# Antibody Fv variants against a YbaB/EbfC family protein

The target was the YbaB/EbfC DNA-binding family protein from *Mycolicibacterium thermoresistibile*.

Target sequence: MTADRPVSGLPHLLGEARRFDAAMARARARLTILDDALDELGAVRGRAASPCGHAAAEVDHTGCLIGLTLTPAAARLDPGRVGDLIVETSTAAVQDLHRRRCRSVRELIAQLGVN

Starting Fv, with VH and VL each numbered sequentially: VH: QVQLQQPGAELVKPGASVKLSCKASGYTFTVYFMHWVKQRPGRGLEWIGRILPFLDAAKYNEKFKSKATLTVDKPSSTAYMQLSSLTSEDSAVYYCARNDVYGRGGDFYWGQGTTLTVSS VL: QAVVTQESALTTSPGETVTLTCRSSTGAVTTNNYVNWVQEKPDHLFTGLIGGTNKRVPGVPARFSGSLIGDKAALTITGAQTEDEAIYFCALRSRGLWVFGGGTKLTVL

Here is the predicted structure of the unmutated complex.
Amino acid sequence: MTADRPVSGLPHLLGEARRFDAAMARARARLTILDDALDELGAVRGRAASPCGHAAAEVDHTGCLIGLTLTPAAARLDPGRVGDLIVETSTAAVQDLHRRRCRSVRELIAQLGVN
Amino acid sequence: QVQLQQPGAELVKPGASVKLSCKASGYTFTVYFMHWVKQRPGRGLEWIGRILPFLDAAKYNEKFKSKATLTVDKPSSTAYMQLSSLTSEDSAVYYCARNDVYGRGGDFYWGQGTTLTVSS
Amino acid sequence: QAVVTQESALTTSPGETVTLTCRSSTGAVTTNNYVNWVQEKPDHLFTGLIGGTNKRVPGVPARFSGSLIGDKAALTITGAQTEDEAIYFCALRSRGLWVFGGGTKLTVL
């Protein structure tokens, strides 16, 4: 008797469903890594203080100056020297921002791996 | 059905390194973030970092970047945390905890913790 | 690094409603912090209660609910029971980093 060999699709369909679920989970995990990196990049700040200690600057992730502190002693300097000090300190803060952004991008690349 | 098995205790000498294990079962290990958390008596919980096994993608709390290294062994579904240059401040209970795929909206499922004692 | 602050201790009675809060030093707590609430019972037994601000973990009693109240996250226990005596931690996520609060010890008398 050649018994009917019912080929149940259930084990095959369950296998395909599991593979699809695993692929979706991996994609969501990668999106989590990317979303966190975007938030981190938006929160990066650059900071610097002058070597003399009279000025400190902070810039946001766009390079916009969002903080500037001058000591009372800075008020006794020539106005032109104070101006130079502010430009130099602000420029150093932007350089610090660039270094921090580069570090964040390198960390993101490492987390995503190479396929 | 999800289980995270950790050794109950480890005793180590100062200056040494230790590798704490967390064996996972009951779920697809590779696609969920595994987190590590430190608990000292009276000091609450500190998040150390997390790893995504299928990418070997680790992210650390800055405080722990020079102290902890997170790795996985995918075939055995086991996560590891290596702690280096041990001091008495490293004496604590260390937990592994699984979070959902997003790592941001789901619950933490916790291991039982490993009590690490660093004693001279 | 952000500091997450919780009440150190609260006392309630069976049947009462109690609310635990969770504050961040960096600003208002929002849904983007994906607040988690975790219960610790004796012998380091941790059980997740709430994830994603207000999503109850399957199997957690309906008396536990999570919300945002003003600038804080809140865990509300409506009709507290004696078995709810425990330490409750909140955790906030920001940019892939988690910060835990110091924990609130809830006593049910």

All structures and binding outcomes described here were computed, and none was measured.

## VH Tyr102→Arg

In the starting design, the first incumbent, VH Tyr102 of CDR-H3 lay against the target's Arg28. With arginine in its place, predicted affinity was lower. The new side chain still reached Arg28, but brought one positive charge close to another, which probably cost more than the contact returned. The change was dropped.

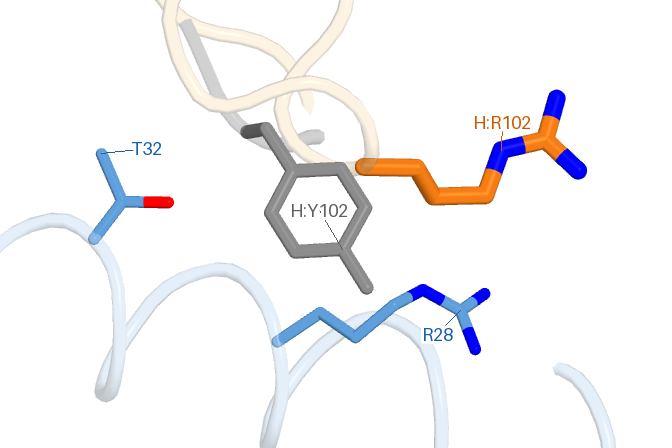
VH Tyr102→Arg beside target Arg28 and Thr32, with the old side chain in gray, the new one in orange and target residues in blue. Throughout, dashed lines are the polar contacts of just the one model drawn; a bond that most other predictions lack is treated as absent in the text.

## VH Asn99→Leu, VH Val101→Pro and VL Val35→Ala

Of these residues, only VH Val101 in CDR-H3 touched the target, at Ala29. Its loop neighbor VH Asn99 and VL Val35 in CDR-L1 made no lasting contact. Predicted affinity was about the same, and the incumbent stayed. None of the replacements engaged the target, but VH Tyr102 gained a hydrogen bond to target Thr32, perhaps offsetting the loss at Ala29.

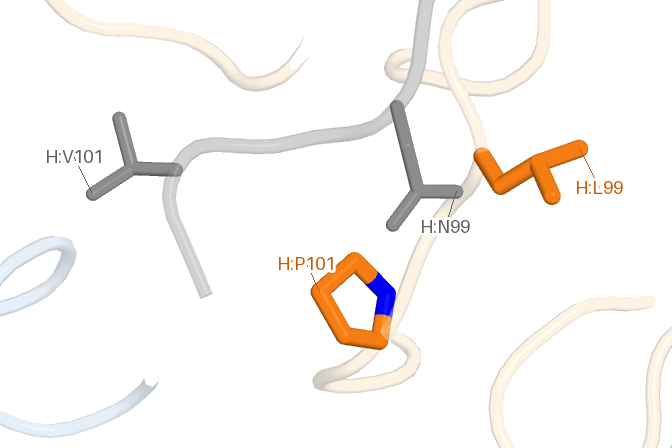
VH Val101→Pro and Asn99→Leu, with the old binder laid onto the new pose and no target residue near enough to draw.

## VH Leu55→Tyr

VH Leu55, in CDR-H2, nestled against target Arg30 and Leu112. Tyrosine gave a much lower predicted affinity and was rejected. The variant could not be placed on the target with confidence, so its contacts were unknown. A long, rigid ring may have been a poor fit for a spot that suited a compact aliphatic side chain.

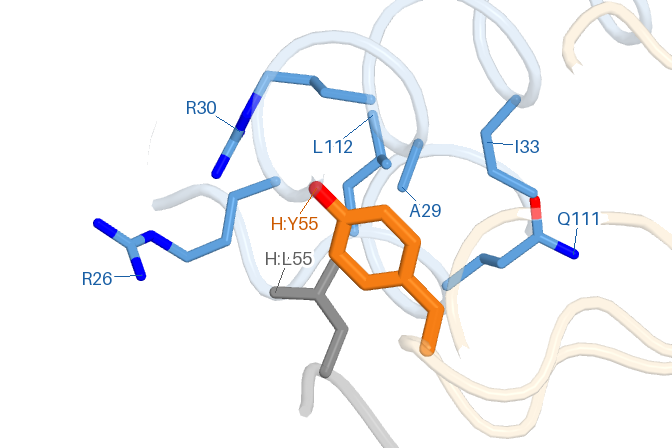
VH Leu55→Tyr among target Arg26, Ala29, Arg30, Ile33, Gln111 and Leu112.

## VH Leu52→Met and VH Phe54→Gln

In the same loop, VH Leu52 covered target Ala29, and VH Phe54 rested on target Arg26 and Arg30. Changing both left predicted affinity lower, and neither change was kept. Methionine still met Ala29, while glutamine reached only Arg26. New packing elsewhere, of VH Thr28, Tyr32 and Val101 on target Ala22, Ala25 and Thr32 respectively, did not compensate. Losing an aromatic face against Arg30 was a plausible cause, though the methionine may have contributed.

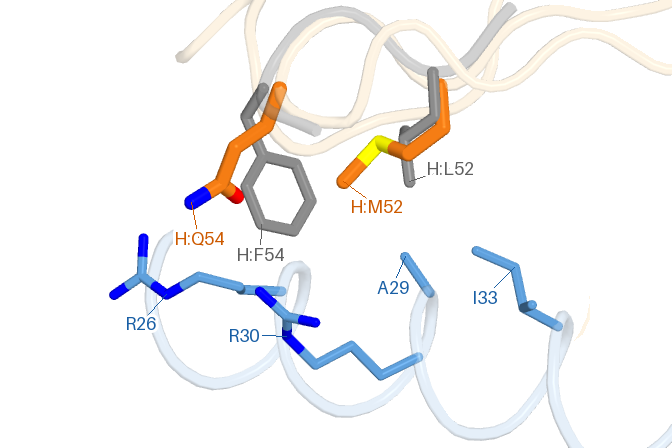
VH Phe54→Gln and Leu52→Met with target Arg26, Ala29, Arg30 and Ile33.

## VH Leu55→Arg

This variant put a long, charged side chain where VH Leu55 met target Arg30 and Leu112. Predicted affinity was far lower, so leucine remained. No reliable binding arrangement emerged. Arginine would have placed positive charge beside Arg30 and removed a hydrophobic partner from Leu112; like the tyrosine result, this suggested a site particular about what filled it.

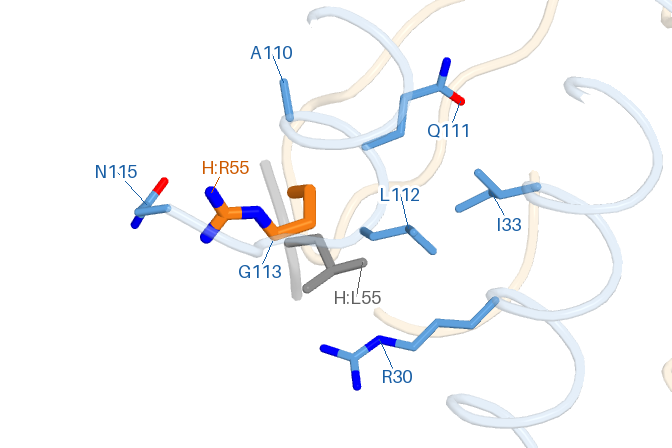
VH Leu55→Arg near target Arg30, Ile33, Ala110, Gln111, Leu112, Gly113 and Asn115.

## VL Arg93→Tyr

VL Arg93, in CDR-L3, formed a salt bridge with target Asp36. The tyrosine variant had a lower predicted affinity and was set aside. Its position on the target was uncertain. Asp36 belongs to an acidic helical stretch with Asp35, Asp39 and Glu40, and a neutral ring presumably could not replace a positive charge there.

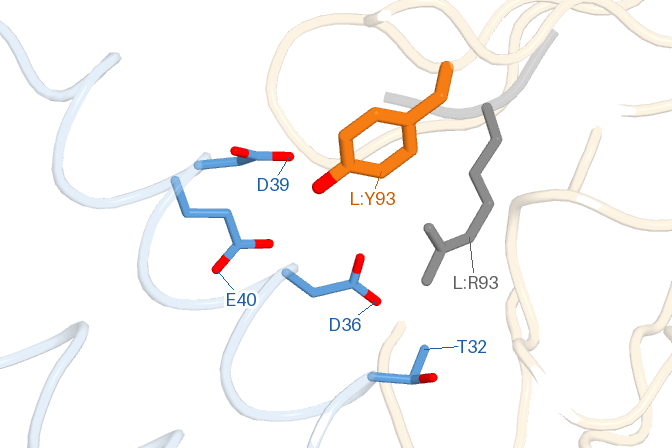
VL Arg93→Tyr facing target Thr32, Asp36, Asp39 and Glu40.

## VH Phe54→Tyr

This change added a hydroxyl to the VH ring that lay across target Arg26 and Arg30. Predicted affinity came out lower, and the incumbent held. Tyrosine kept the packing on Arg26 but met Arg30 through a hydrogen bond instead. A neutral hydrogen bond, for which water competes, was apparently worth less than the packing it replaced.

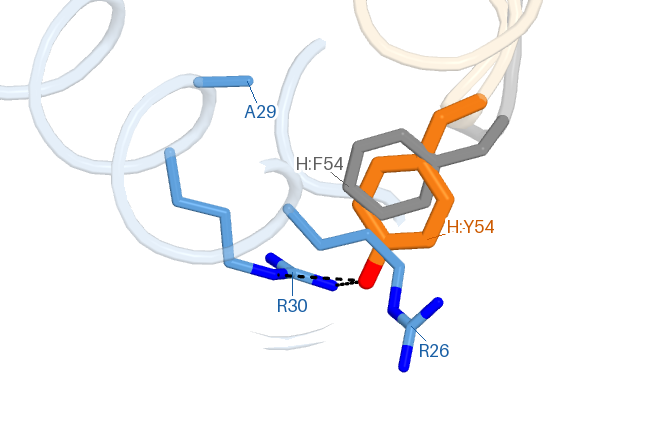
VH Phe54→Tyr with target Arg26, Ala29 and Arg30.

## VH Phe33→Glu

VH Phe33, in CDR-H1, spanned target Ala29, Thr32 and Ile33, a largely nonpolar patch on the helix. Glutamate made predicted affinity much lower and was discarded. The modelled complex was too uncertain to yield contacts. The change probably both removed a hydrophobic anchor and set a carboxylate against a patch with no positive charge to pair with.

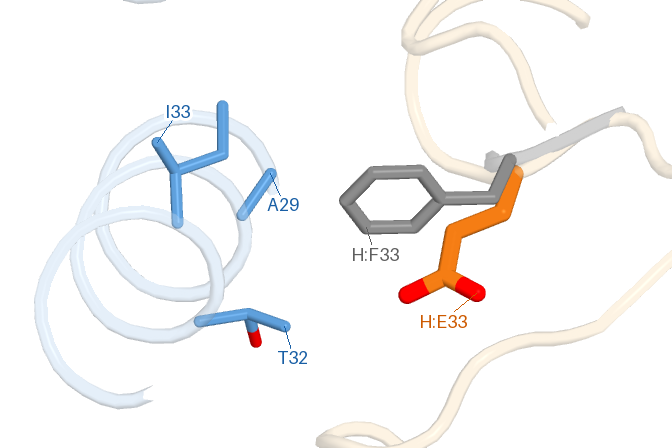
VH Phe33→Glu, with the variant laid onto the earlier design's pose beside target Ala29, Thr32 and Ile33.

## VH Ala58→Lys

VH Ala58, in CDR-H2, only grazed target Gln111. With lysine, predicted affinity was higher, and this variant became the incumbent. Lysine made no more than glancing contact with Gln111 either, so the contacts did not explain the gain. A longer-range attraction to acidic parts of the target was one possibility.

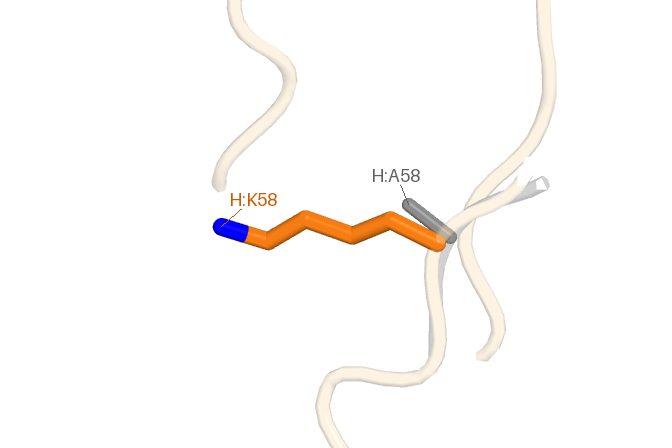
VH Ala58→Lys, with no target residue within drawing range.

## VH Gly103→Tyr and VL Leu97→Arg

Neither VH Gly103 in CDR-H3 nor VL Leu97 in CDR-L3 had a consistent partner on the target. The pair of changes gave a higher predicted affinity, and both joined VH Lys58 in the incumbent. VL Arg97 formed a salt bridge with target Glu40, while VH Tyr103 made no steady contact. Extra positive charge at the acidic stretch was an appealing explanation, but replacing a flexible glycine could also have steadied CDR-H3, and neither change was tested alone.

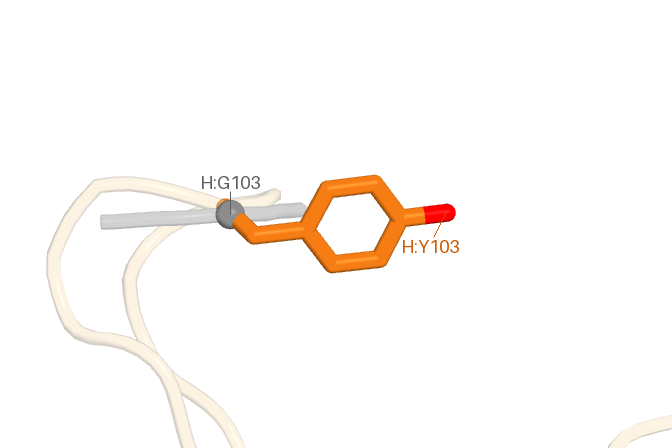
VH Gly103→Tyr, with no target residue close enough to show.

## VH Leu52→Tyr, VH Tyr102→Trp and VL Arg95→Gly

In the incumbent, VH Leu52 touched target Ala29, and VH Tyr102 lay against target Arg28 and Thr32 while hydrogen bonding to Asp35. VL Arg95, in CDR-L3, ran along target Asp39, Glu40 and Ala43. Predicted affinity was lower for the combination, which was not carried forward.

VH Tyr52 kept Ala29, VH Trp102 retained only Arg28, and VL Gly95 made a backbone hydrogen bond to Asp39. VH Phe54 also lost its packing on target Arg30, and framework residue VH Lys65 came near the like-charged target Arg103. The bulkier residue at VH 52 may have disturbed CDR-H2, but the loss could not be assigned to one change.

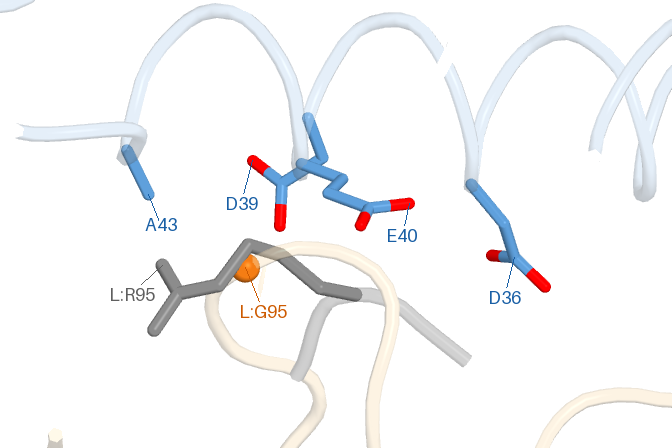
VL Arg95→Gly beside target Asp36, Asp39, Glu40 and Ala43.

## VH Phe54→Glu

Here an acid replaced the VH ring resting on target Arg26 and Arg30. Predicted affinity was essentially unchanged, and phenylalanine was retained. Glutamate packed against Arg26 and formed salt bridges with both arginines. Elsewhere, VH Asp100 paired with target Arg28, VH Tyr103 leaned on that same arginine, and VH Thr28 met target Ala22. Charge pairing, possibly helped by these additions, seemed to repay the lost packing on Arg30 as the neutral glutamine and tyrosine had not.

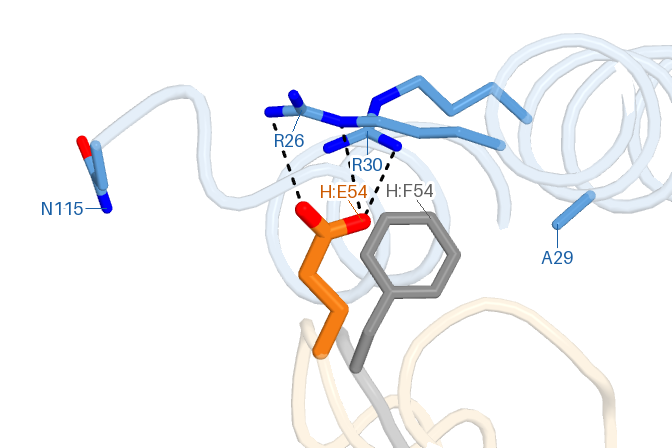
VH Phe54→Glu with target Arg26, Ala29, Arg30 and Asn115.

## VH Leu52→Phe and VH Leu55→Val

These CDR-H2 leucines contacted target Ala29 and Arg30, respectively, in the incumbent. Replacing both brought a much lower predicted affinity, and the leucines stayed. Phenylalanine still covered Ala29, but valine left Arg30 and touched target Gly113. Valine may have been too short to do leucine's job, which would fit a need for a particular shape at VH 55, although crowding by the new ring could not be excluded.

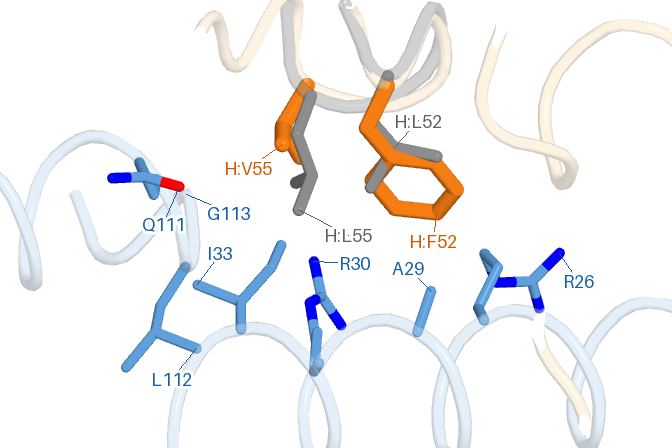
VH Leu55→Val and Leu52→Phe among target Arg26, Ala29, Arg30, Ile33, Gln111, Leu112 and Gly113.

## VH Tyr102→Trp

Tryptophan was now tried alone in place of VH Tyr102, which contacted target Arg28, Thr32 and Asp35. Predicted affinity stayed about level, leaving the incumbent in place. The indole lay against Arg28 and Leu31 and hydrogen bonded to Thr32 and the Arg28 backbone, while the bond to Asp35 disappeared. This looked like an even trade, and suggested that tryptophan alone had not caused the earlier triple variant's loss.

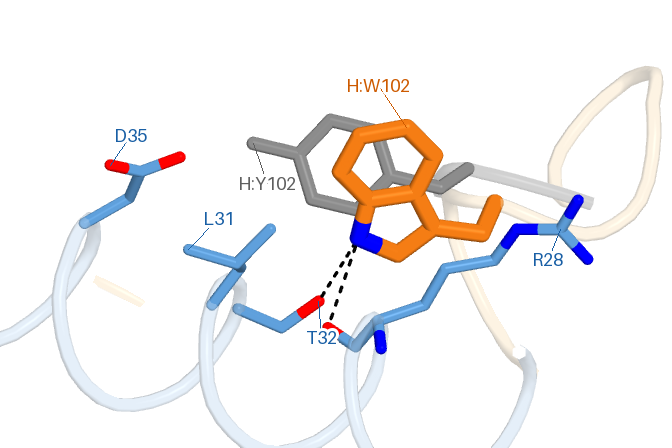
VH Tyr102→Trp against target Arg28, Leu31, Thr32 and Asp35.

## VH Tyr32→Arg, VH Tyr102→Arg and VL Arg95→Gly

VH Tyr32, in CDR-H1, only brushed target Ala25 and Arg28. VH Tyr102 engaged target Arg28, Thr32 and Asp35, and VL Arg95 lay along target Asp39, Glu40 and Ala43. Together the changes gave a higher predicted affinity, and all three entered the incumbent.

VH Arg32 just skimmed Ala25, and VH Arg102 had no steady contact, so its earlier close approach to Arg28 was absent. VL Gly95 hydrogen bonded to Asp39 through its backbone. CDR-L1 also joined in: VL Asn32 hydrogen bonded to Asp39, and VL Tyr34 both packed against and hydrogen bonded to Asp35. VH Val31 lost contact with target Arg26.

The Fv may have settled with VL closer to the acidic stretch. VH Arg102 and VL Gly95 had each appeared in variants with lower predicted affinity, so their effects probably depended on context, and no single change could take the credit.

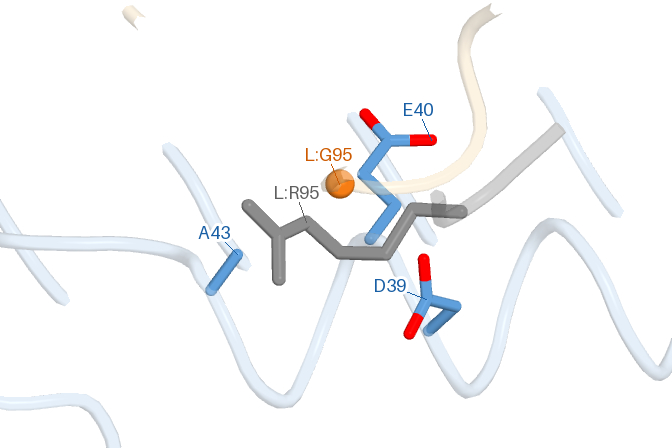
VL Arg95→Gly, with the old binder laid onto the new pose beside target Asp39, Glu40 and Ala43.

## VH Ala57→Gln

VH Ala57, in CDR-H2, sat against target Gln111. Predicted affinity was lower with glutamine, so alanine stayed. The longer side chain hydrogen bonded to Gln111 and packed against both it and target Ile33. However, VH Arg50 gave up its own hydrogen bond to Gln111 and paired with target Asp36, while VH Lys65 lost a salt bridge to target Glu107. The new local contacts appeared to displace a better arrangement around them.

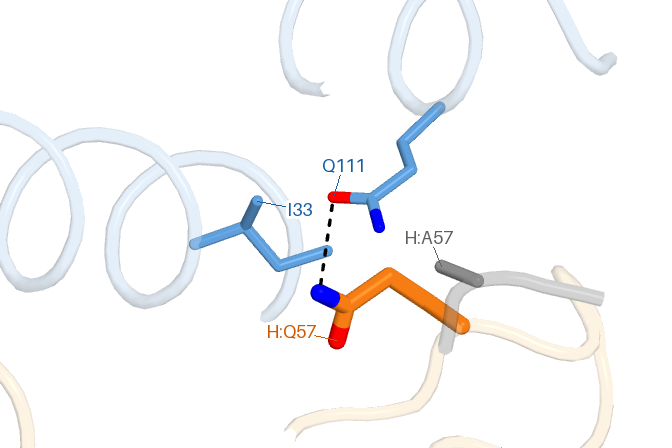
VH Ala57→Gln with target Ile33 and Gln111.

## VH Asn99→Ser

VH Asn99, in CDR-H3, had no persistent contact with the target. The serine variant had a lower predicted affinity and was not kept. Serine made no steady contact either, yet VL Asn32 lost target Asp39 and VL Tyr34 lost target Asp35. Asparagine may have indirectly supported this arrangement of CDR-L1. That would fit the earlier tolerance of leucine here, in a combined variant made before those contacts appeared.

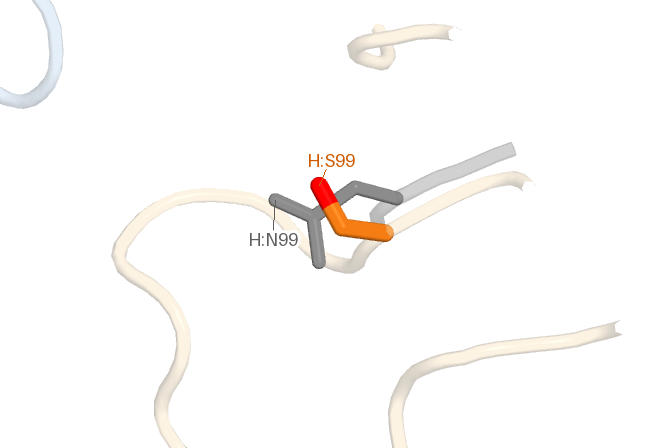
VH Asn99→Ser, with no target residue near enough to be drawn.

## The resulting design and what the target favored

The best design carried VH Tyr32→Arg, Ala58→Lys, Tyr102→Arg and Gly103→Tyr, with VL Arg95→Gly and Leu97→Arg. Its predicted affinity was much higher than that of the starting Fv, and its interface was modelled with confidence.

Final sequence: VH: QVQLQQPGAELVKPGASVKLSCKASGYTFTVRFMHWVKQRPGRGLEWIGRILPFLDAKKYNEKFKSKATLTVDKPSSTAYMQLSSLTSEDSAVYYCARNDVRYRGGDFYWGQGTTLTVSS VL: QAVVTQESALTTSPGETVTLTCRSSTGAVTTNNYVNWVQEKPDHLFTGLIGGTNKRVPGVPARFSGSLIGDKAALTITGAQTEDEAIYFCALRSGGRWVFGGGTKLTVL

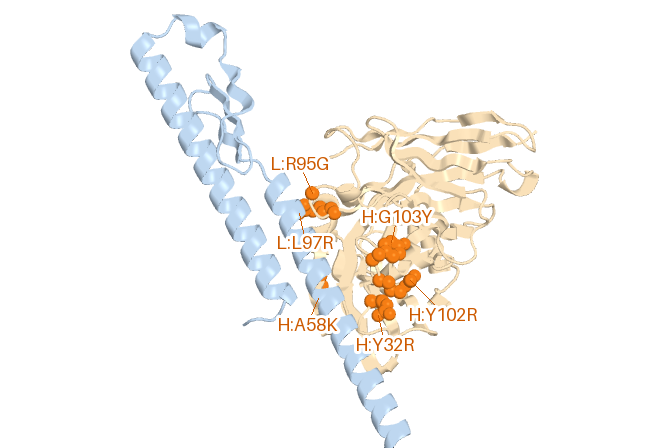
The whole final complex, with the target in pale blue, the binder in pale orange and side chains that differ from the start as orange spheres.

The predictions favored keeping the hydrophobic core of the interface: VH Phe33 over target Ala29, Thr32 and Ile33, VH Leu52 on Ala29, and VH Leu55 against Arg30 and Leu112. Every variant that altered VH 33 or 55 had a much lower predicted affinity, and none that altered VH 52 improved. At target Arg26 and Arg30, VH 54 did best with phenylalanine or a charge-matched glutamate. Near target Gln111, a small VH Ala57 was preferred, alongside the hydrogen bond from VH Arg50 and the salt bridge from VH Lys65 to target Glu107.

Along the target's acidic stretch, the predictions favored positive charges and hydrogen-bond donors. VL Arg93 paired with Asp35, Asp36 and Asp39, and VH Lys59 with Glu40. VL Tyr34 engaged Asp35, while VL Asn32 and the backbones of VL Gly95 and Gly96 engaged Asp39. The VL Arg97 salt bridge was no longer among the final contacts, and of the six changed residues only VL Gly95 held a steady one, so much of the gain may have been indirect.

The predictions argued against an acid on the nonpolar patch, positive charge held close to target Arg28 or Arg30, and the loss of VL Arg93. They also disfavored neutral polar replacements at VH 54, a longer side chain at VH 57, and serine at VH 99, where even a residue without a steady target contact seemed to help hold the interface together.